The binder covered a mostly helical surface of the putative HTH-type transcriptional regulator YybR, where leucines and a tryptophan formed a hydrophobic patch with charged residues around it. The binder was an 88-residue miniprotein that laid two helices against this surface.

Target sequence: MTRGDLFDPACPTRRLLDRIGSKWTSMVVKLLAEADPAELRFSELQRRMPGVSQKMLSVTLRALAEDGLVTRRVEGAVPPRVHYGLTELGRSLEVPLAALREWAEAHMAEIDTAAGRVS

Starting binder sequence: SNKLLPGETEEEQKARKKKIRKIIKEIDEIIAKFRNAIKPLEKAIEEDKKKGKAKKDREDRKKGLILWLKDLIQWLKDAKKNFLKMLQ

Structure prediction before any mutation:
């Protein structure tokens, strides 16, 4: 049926995150947290984020790195490989996001009913 | 309200409302987690200002992140109000 809730367009949590313009941030943080302590390459992130352009992912990762949420490590291969991981601050951000995501997944129908919406 | 849903027994109503109360309790717990994530960000911004090291673009992005997390808290508060109405 379903991958995680952030990649499902009908998910209430995804709709809220889309509205605030930080949809790609929450997806990147989730994917890096799932791999942690392993890192992910740019192409691995892009492949797991349907709909993201290369430019949008690059901008998102740069912003996350500048804000201290994500590590960036360049491997000296030819061509160079860039690896991304979470900082301690990035891991702390995933804590509430993961809890919200899990709650929303568990209660999607109840959330819509309580709001008077039909998905 | 004490009104049963169509085809619902009294025992089914009690179970439904118990589940709704659990959902509400979980909302409060998640809000607390968001507040715990926000506090270090606010401290980092304030300490940088005291040291005169604030950089406008980085400060603005951190403030934007905090506003985003506070908007998620507000969304959860609104959801909680909706669930509370279902217990009335």
């Amino acid at each position: 049926m379903t991958r995680g809730d952030l990649f499902d367009p009908a998910c209430p949590t995804r709709r809220l995150l889309d509205r605030i313009g930080s949809k790609w941030t929450s997806m990147v943080v989730k994917l890096l947290a799932e791999a942690d302590p392993a890192e992910l390459r740019f192409s691995e992130l892009q492949r797991r984020m349907p709909g993201v352009s290369q430019k949008m992912l690059s901008v998102t990762l740069r912003a996350l790195a500048e804000d201290g949420l994500v590590t960036r490590r360049v491997e000296g291969a030819v061509p160079p490989r860039v690896h991304y991981g979470l900082t301690e601050l990035g891991r702390s951000l995933e804590v509430p996001l993961a809890a919200l995501r899990e709650w929303a997944e568990a209660h999607m129908a109840e959330i819509d009913t309580a709001a008077g919406r039909v998905s | 309200s004490n009104k049963l849903l169509p085809g619902e027994t009294e025992e089914e109503q009690k179970a439904r409302k118990k589940k709704i109360r659990k959902i509400i309790k979980e909302i409060d717990e998640i809000i607390a987690k968001f507040r715990n994530a926000i506090k270090p960000l606010e401290k980092a911004i304030e300490e940088d200002k005291k040291k005169g090291k604030a950089k406008k673009d980085r400060e603005d992005r951190k403030k934007g992140l905090i506003l985003w997390l506070k908007d998620l808290i507000q969304w959860l508060k609104d959801a909680k109000k909706n669930f509370l109405k279902m217990l009335q």

At the start, the binder's first helix ran along target residues V95 to E110. Its second helix stretched from the target's acidic E66 and D67, past L16, L100 and W103, to A114. All structures and binding outcomes here were computed, not measured. Each variant was made from the current lead, the best design up to that point, and compared with it. Mutations always refer to the binder.

## Variant 1: I27Y

The I27Y variant was predicted to lose much of its affinity for the target. In the first helix, I27 had rested against the target's W103. With tyrosine there, no reliable complex could be modelled, which suggests that the space beside the tryptophan suited a compact aliphatic side chain better than a large ring.

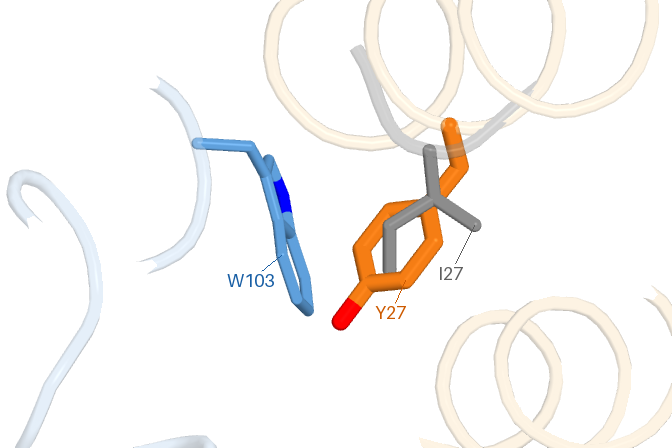
I27Y beside target W103, with the old side chain in gray, the new one in orange and target residues in blue. Throughout, dashed lines are the polar contacts of just the one model drawn; only those that persist from model to model count as bonds in the text.

## Variant 2: I23V and F34Y

With I23V and F34Y present, the binder's modelled hold loosened sharply. Both lay in the first helix. The shorter V23 kept target W103 and H107 but no longer reached E110. F34 had nestled among target P96, L97 and L100, whereas Y34 gave up both leucines and hydrogen-bonded to the P96 backbone. A hydroxyl may be unwelcome in this greasy spot, though the two mutations were not separated.

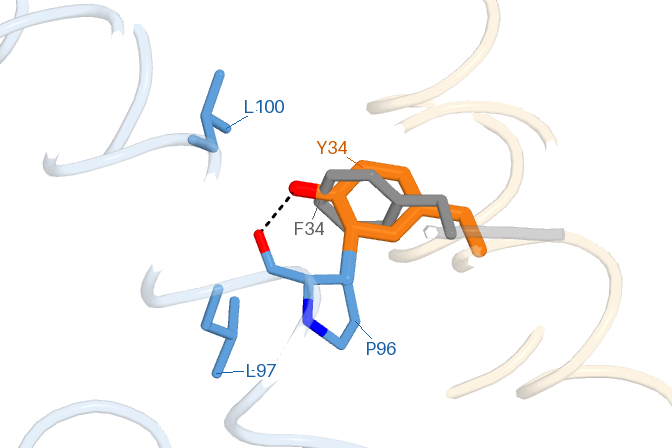
F34Y with target P96, L97 and L100.

## Variant 3: L65Q and L72I

The predicted effect of L65Q and L72I on binding was negative. In the second helix, position 65 only grazed the target before and after. L72 had touched target L16 and L100, but I72 kept only L16, and the nearby binder W68 lost target L17 and I20. Isoleucine branches closer to the backbone and may have disturbed the packing, although Q65 could also have contributed.

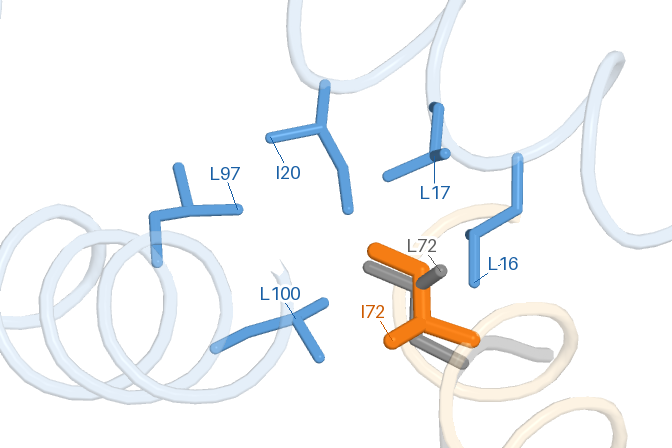
L72I among target L16, L17, I20, L97 and L100.

## Variant 4: I30E

Carrying I30E, the binder was predicted to be about as strong as the current lead, and the mutation was not kept. I30, in the first helix, had lain against target A99, L100 and W103. Glutamate retained A99 and L100 and added a hydrogen bond to the L100 backbone, while binder E26 gained one to W103. These polar contacts perhaps offset the lost packing.

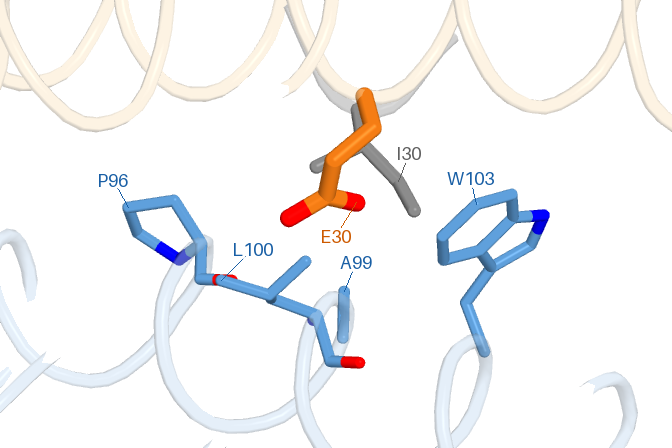
I30E with target P96, A99, L100 and W103.

## Variant 5: F34Y and F83L

The variant with F34Y and F83L was expected to bind far less avidly than the current lead. Besides altering the ring beside target P96, L97 and L100, it shrank F83, which had spread from the second helix across target W103, E110, I111 and A114. No convincing binding pose emerged. F34Y had now appeared in two large predicted losses, making it a suspect, but never alone.

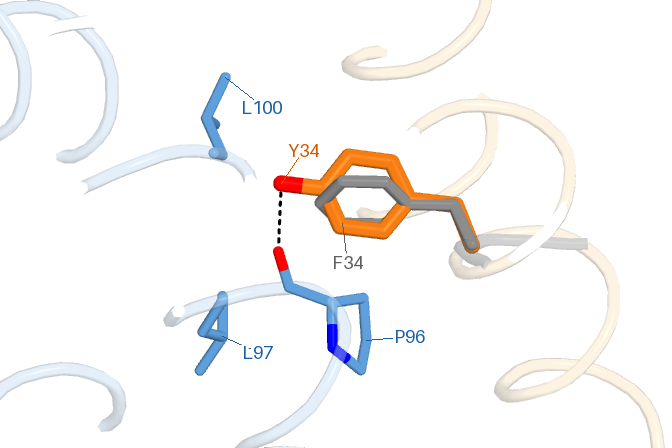
F34Y beside target P96, L97 and L100.

## Variant 6: L72F

With L72F, predicted affinity stayed put, and the lead was unchanged. The phenyl ring kept leucine's contact with target L100 and exchanged L16 for L17 and L97. There was evidently room for a larger side chain, but rearranging hydrophobic contacts brought no clear benefit.

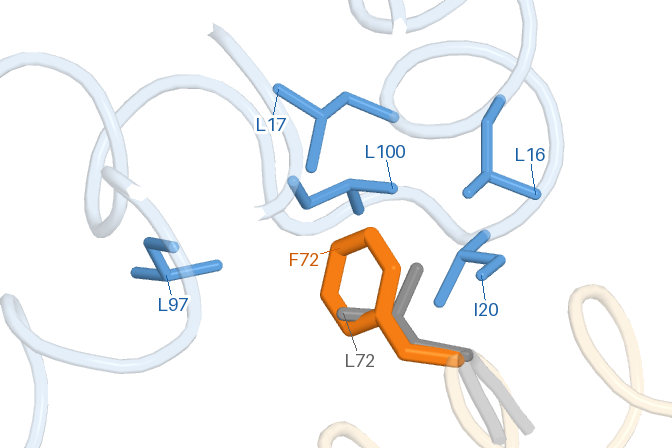
L72F among target L16, L17, I20, L97 and L100.

## Variant 7: L69R

The L69R variant was predicted to suffer a large loss of affinity. Binder L69, in the second helix, had leaned on target L93, and the arginine version could not be placed on the target with confidence. Burying a long, charged side chain against a leucine probably cost too much.

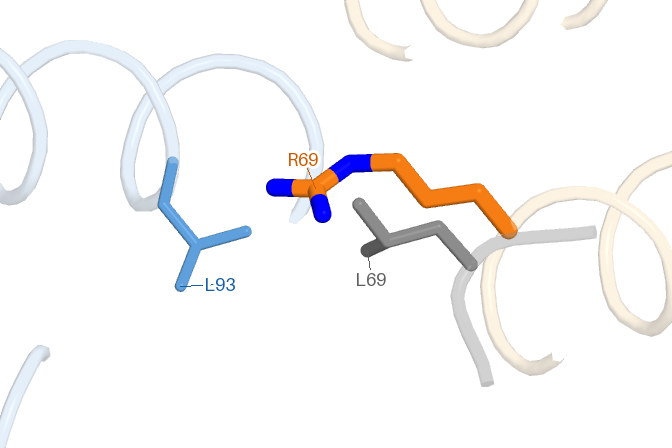
L69R near target L93, with the variant superimposed on the earlier design's pose.

## Variant 8: W68E

Once W68E was present, the binder's modelled hold tightened, and this variant became the current lead. From the second helix, W68 had covered target L17, I20, S22, S26 and L97. Glutamate gave these up and formed salt bridges with target R19 and K23, while binder K62 gained a hydrogen bond to the target's D67 backbone. Pairing with the basic residues apparently outweighed the tryptophan's broad packing.

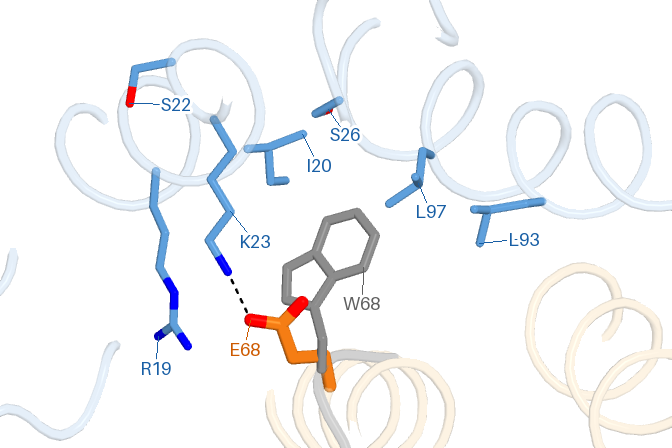
W68E with target R19, I20, S22, K23, S26, L93 and L97.

## Variant 9: K33L

The computed effect of K33L on binding was neutral, so it was not carried forward. In the first helix, K33 had touched target V95, P96 and A99, and leucine kept the first two. Lysine's hydrocarbon stem was probably already supplying what packing this site could use.

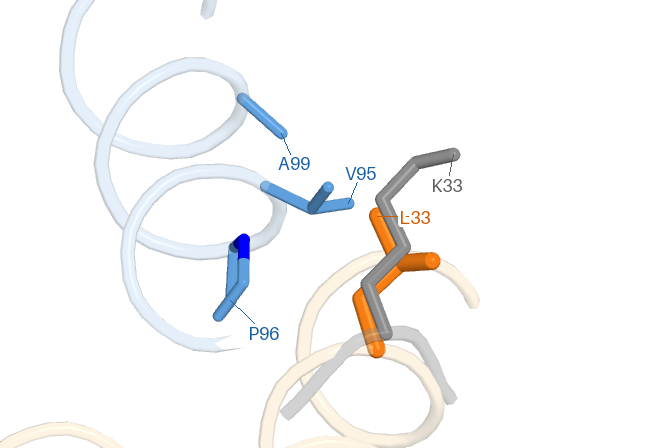
K33L with target V95, P96 and A99.

## Variant 10: L41R and L76Q

Carrying L41R and L76Q, the binder was predicted to be much weaker than the current lead. L41, in the first helix, had met target L89, and L76, in the second, had sat against target L100 and W103. The variant yielded no dependable complex. Both mutations put polar groups against hydrophobic partners, so either could have been responsible.

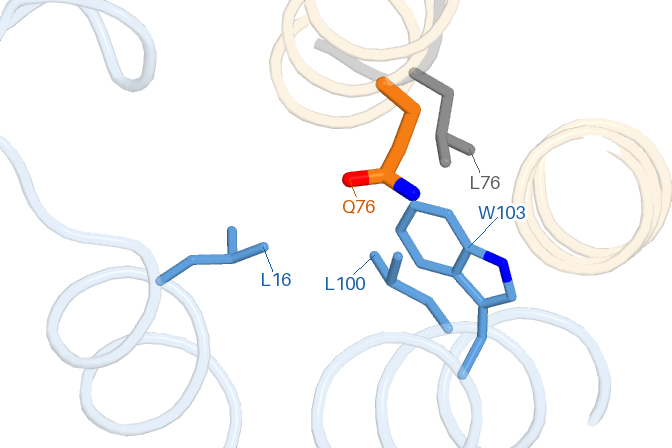
L76Q near target L16, L100 and W103, with the variant superimposed on the earlier design's pose.

## Variant 11: P40A and L72N

The variant with P40A and L72N was expected to bind more avidly and became the current lead, retaining W68E. N72 preserved leucine's contact with target L100 and added a hydrogen bond to target R19. Position 40 only brushed target L89 and S92 in either form, but replacing proline can relax a helix. Consistent with a small shift, binder A37 and L41 now reached target L93, while binder L69 left it. The hydrogen bond, the helix change or both could explain the gain.

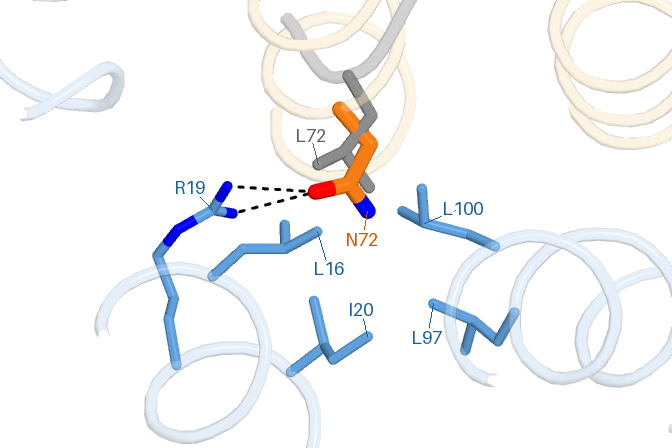
L72N with target L16, R19, I20, L97 and L100.

## Variant 12: K19A

With K19A, predicted affinity stayed about the same, and the mutation was not kept. K19, in the first helix, had formed a salt bridge with target E110, whereas alanine made no lasting contact. This ion pair seemed dispensable, perhaps because water competes well for charges at the edge of an interface.

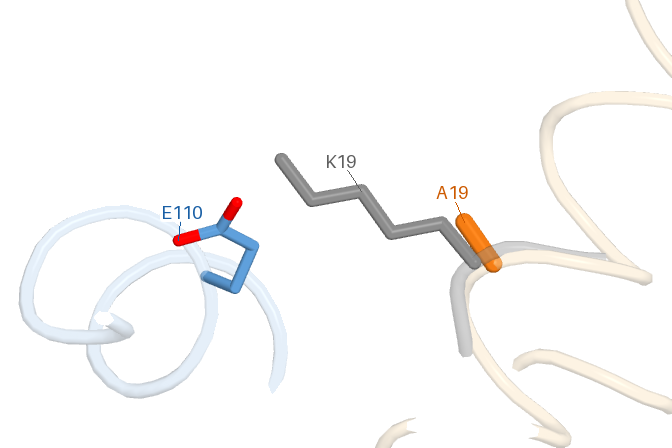
K19A near target E110.

## Variant 13: F34A and A44Y

The variant with F34A and A44Y was predicted to lose affinity. A34 scarcely reached target P96 and left L97 and L100 altogether. Further along the first helix, Y44 made contacts with target G68 and L89, where alanine had hardly touched. Salt bridges from binder R61 to target E66 and from binder E68 to target K23 also disappeared. The new packing plausibly failed to make up for the missing phenyl ring.

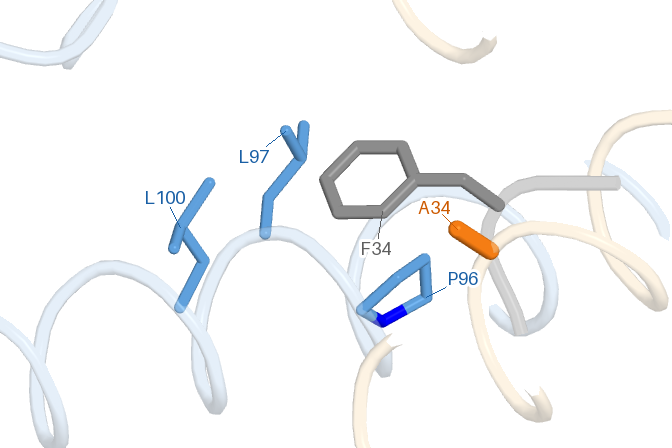
F34A with target P96, L97 and L100.

## Variant 14: K19R and I30F

With K19R and I30F present, the modelled hold loosened greatly. Binder R19 kept the salt bridge to target E110, and F30 touched the same target residues as isoleucine: A99, L100 and W103. These direct contacts did not explain the loss. Elsewhere, binder E26 lost its hydrogen bond to target H107 and binder K33 lost target A99. The bulky ring may have pushed the helix outward, though I30F was not tested alone.

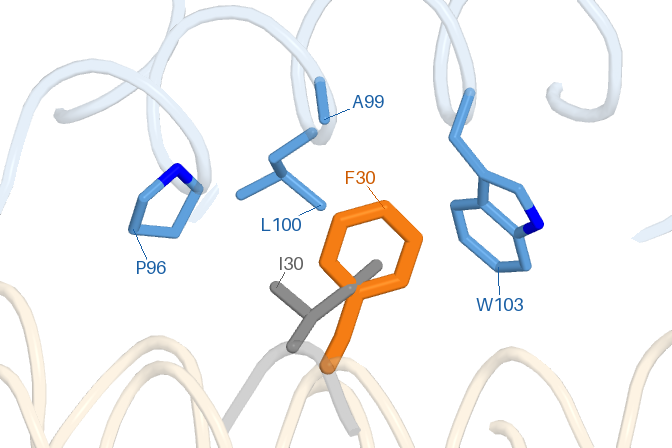
I30F with target P96, A99, L100 and W103.

## Variant 15: E26D and R61Y

The predicted effect of E26D and R61Y on binding was negative. In the first helix, the shorter D26 still touched target W103 but lost glutamate's hydrogen bonds to W103 and H107. In the second, Y61 gave up arginine's salt bridges with target E66 and D67, instead lying against D67 and I20 and hydrogen-bonding to the I20 backbone. Either loss of polar contacts might have mattered.

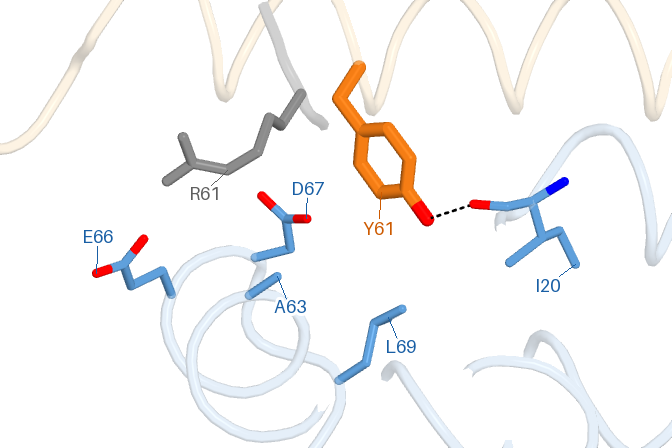
R61Y with target I20, A63, E66, D67 and L69.

## Variant 16: E26D

Carrying E26D alone, the binder was predicted to be no different from the current lead, which stayed in place. The hydrogen bonds to target W103 and H107 vanished again, while binder K55 gained a salt bridge to target E66. This pointed to R61Y as the likelier cause of the previous decline, and suggested that the target's acidic pair preferred a positive partner.

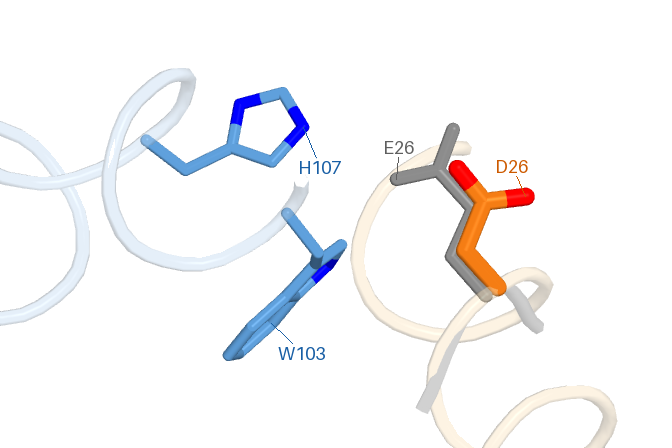
E26D with target W103 and H107.

## Variant 17: I30V and K62Y

The variant with I30V and K62Y was expected to bind less avidly. V30 kept target A99 and L100 but fell short of W103. In the second helix, Y62 retained the hydrogen bond to the target's D67 backbone and reached target L89, but removed a positive charge near the acidic pair. Since I30E had lost W103 without a predicted penalty, that missing contact alone was an unconvincing explanation.

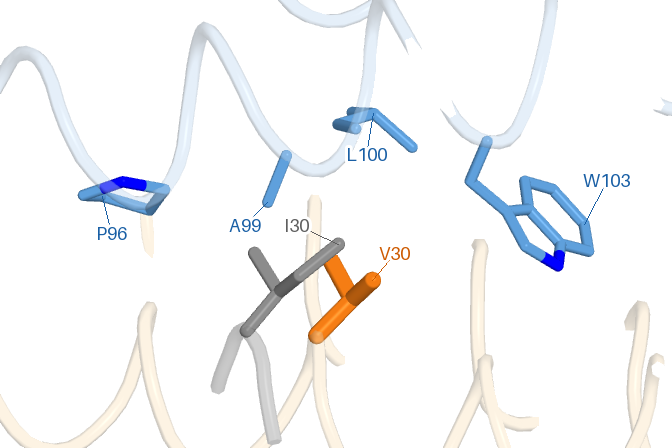
I30V with target P96, A99, L100 and W103.

## Variant 18: I23A and A79Q

With I23A and A79Q, predicted affinity decreased. A23 stayed against target W103 and H107 and made a backbone hydrogen bond to W103, but lost E110. In the second helix, A79 had only skimmed target F7, whereas Q79 pressed on W103. Binder E26 lost its hydrogen bond to that tryptophan, and binder E68 lost its salt bridge to target K23. Reshaping the surface around W103 may have shifted the binder, with neither mutation separable as the cause.

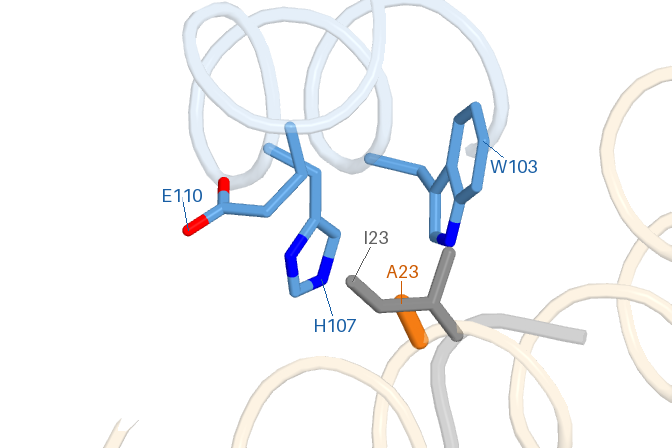
I23A with target W103, H107 and E110.

## The resulting design

The best design overall was variant 11, carrying P40A, W68E and L72N. It was predicted to bind better than the starting design, with a confidently modelled interface.

Final binder sequence: SNKLLPGETEEEQKARKKKIRKIIKEIDEIIAKFRNAIKALEKAIEEDKKKGKAKKDREDRKKGLILELKDNIQWLKDAKKNFLKMLQ

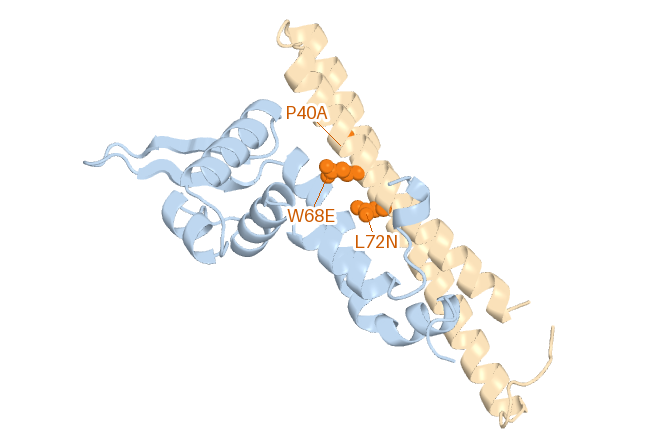
The final complex, with the target in pale blue, the binder in pale orange and side chains that differ from the start as orange spheres.

The predictions favored a hydrophobic center against target L93, P96, L97, L100 and W103. The clearest evidence supported a compact aliphatic residue at binder position 27 and leucine over arginine at 69. Paired mutations also argued, less directly, for keeping phenylalanine at 34 and 83 and aliphatic side chains at 23, 41 and 76. Binder W75, never varied, lay against target L16, W103 and I111.

Around that center, the predictions favored matching the target's charges: glutamate at binder position 68 for target R19 and K23, and probably arginine at 61 for target E66 and D67. Asparagine at 72, bonded to target R19, was favored in combination with alanine at 40. Binder positions 19, 26 and 33 tolerated the single changes tried, as did 30 with glutamate. The changes to avoid were tyrosine at 27 and arginine at 69 and, more tentatively, a ring at 30, tyrosine or alanine at 34, and polar side chains at 41 and 76.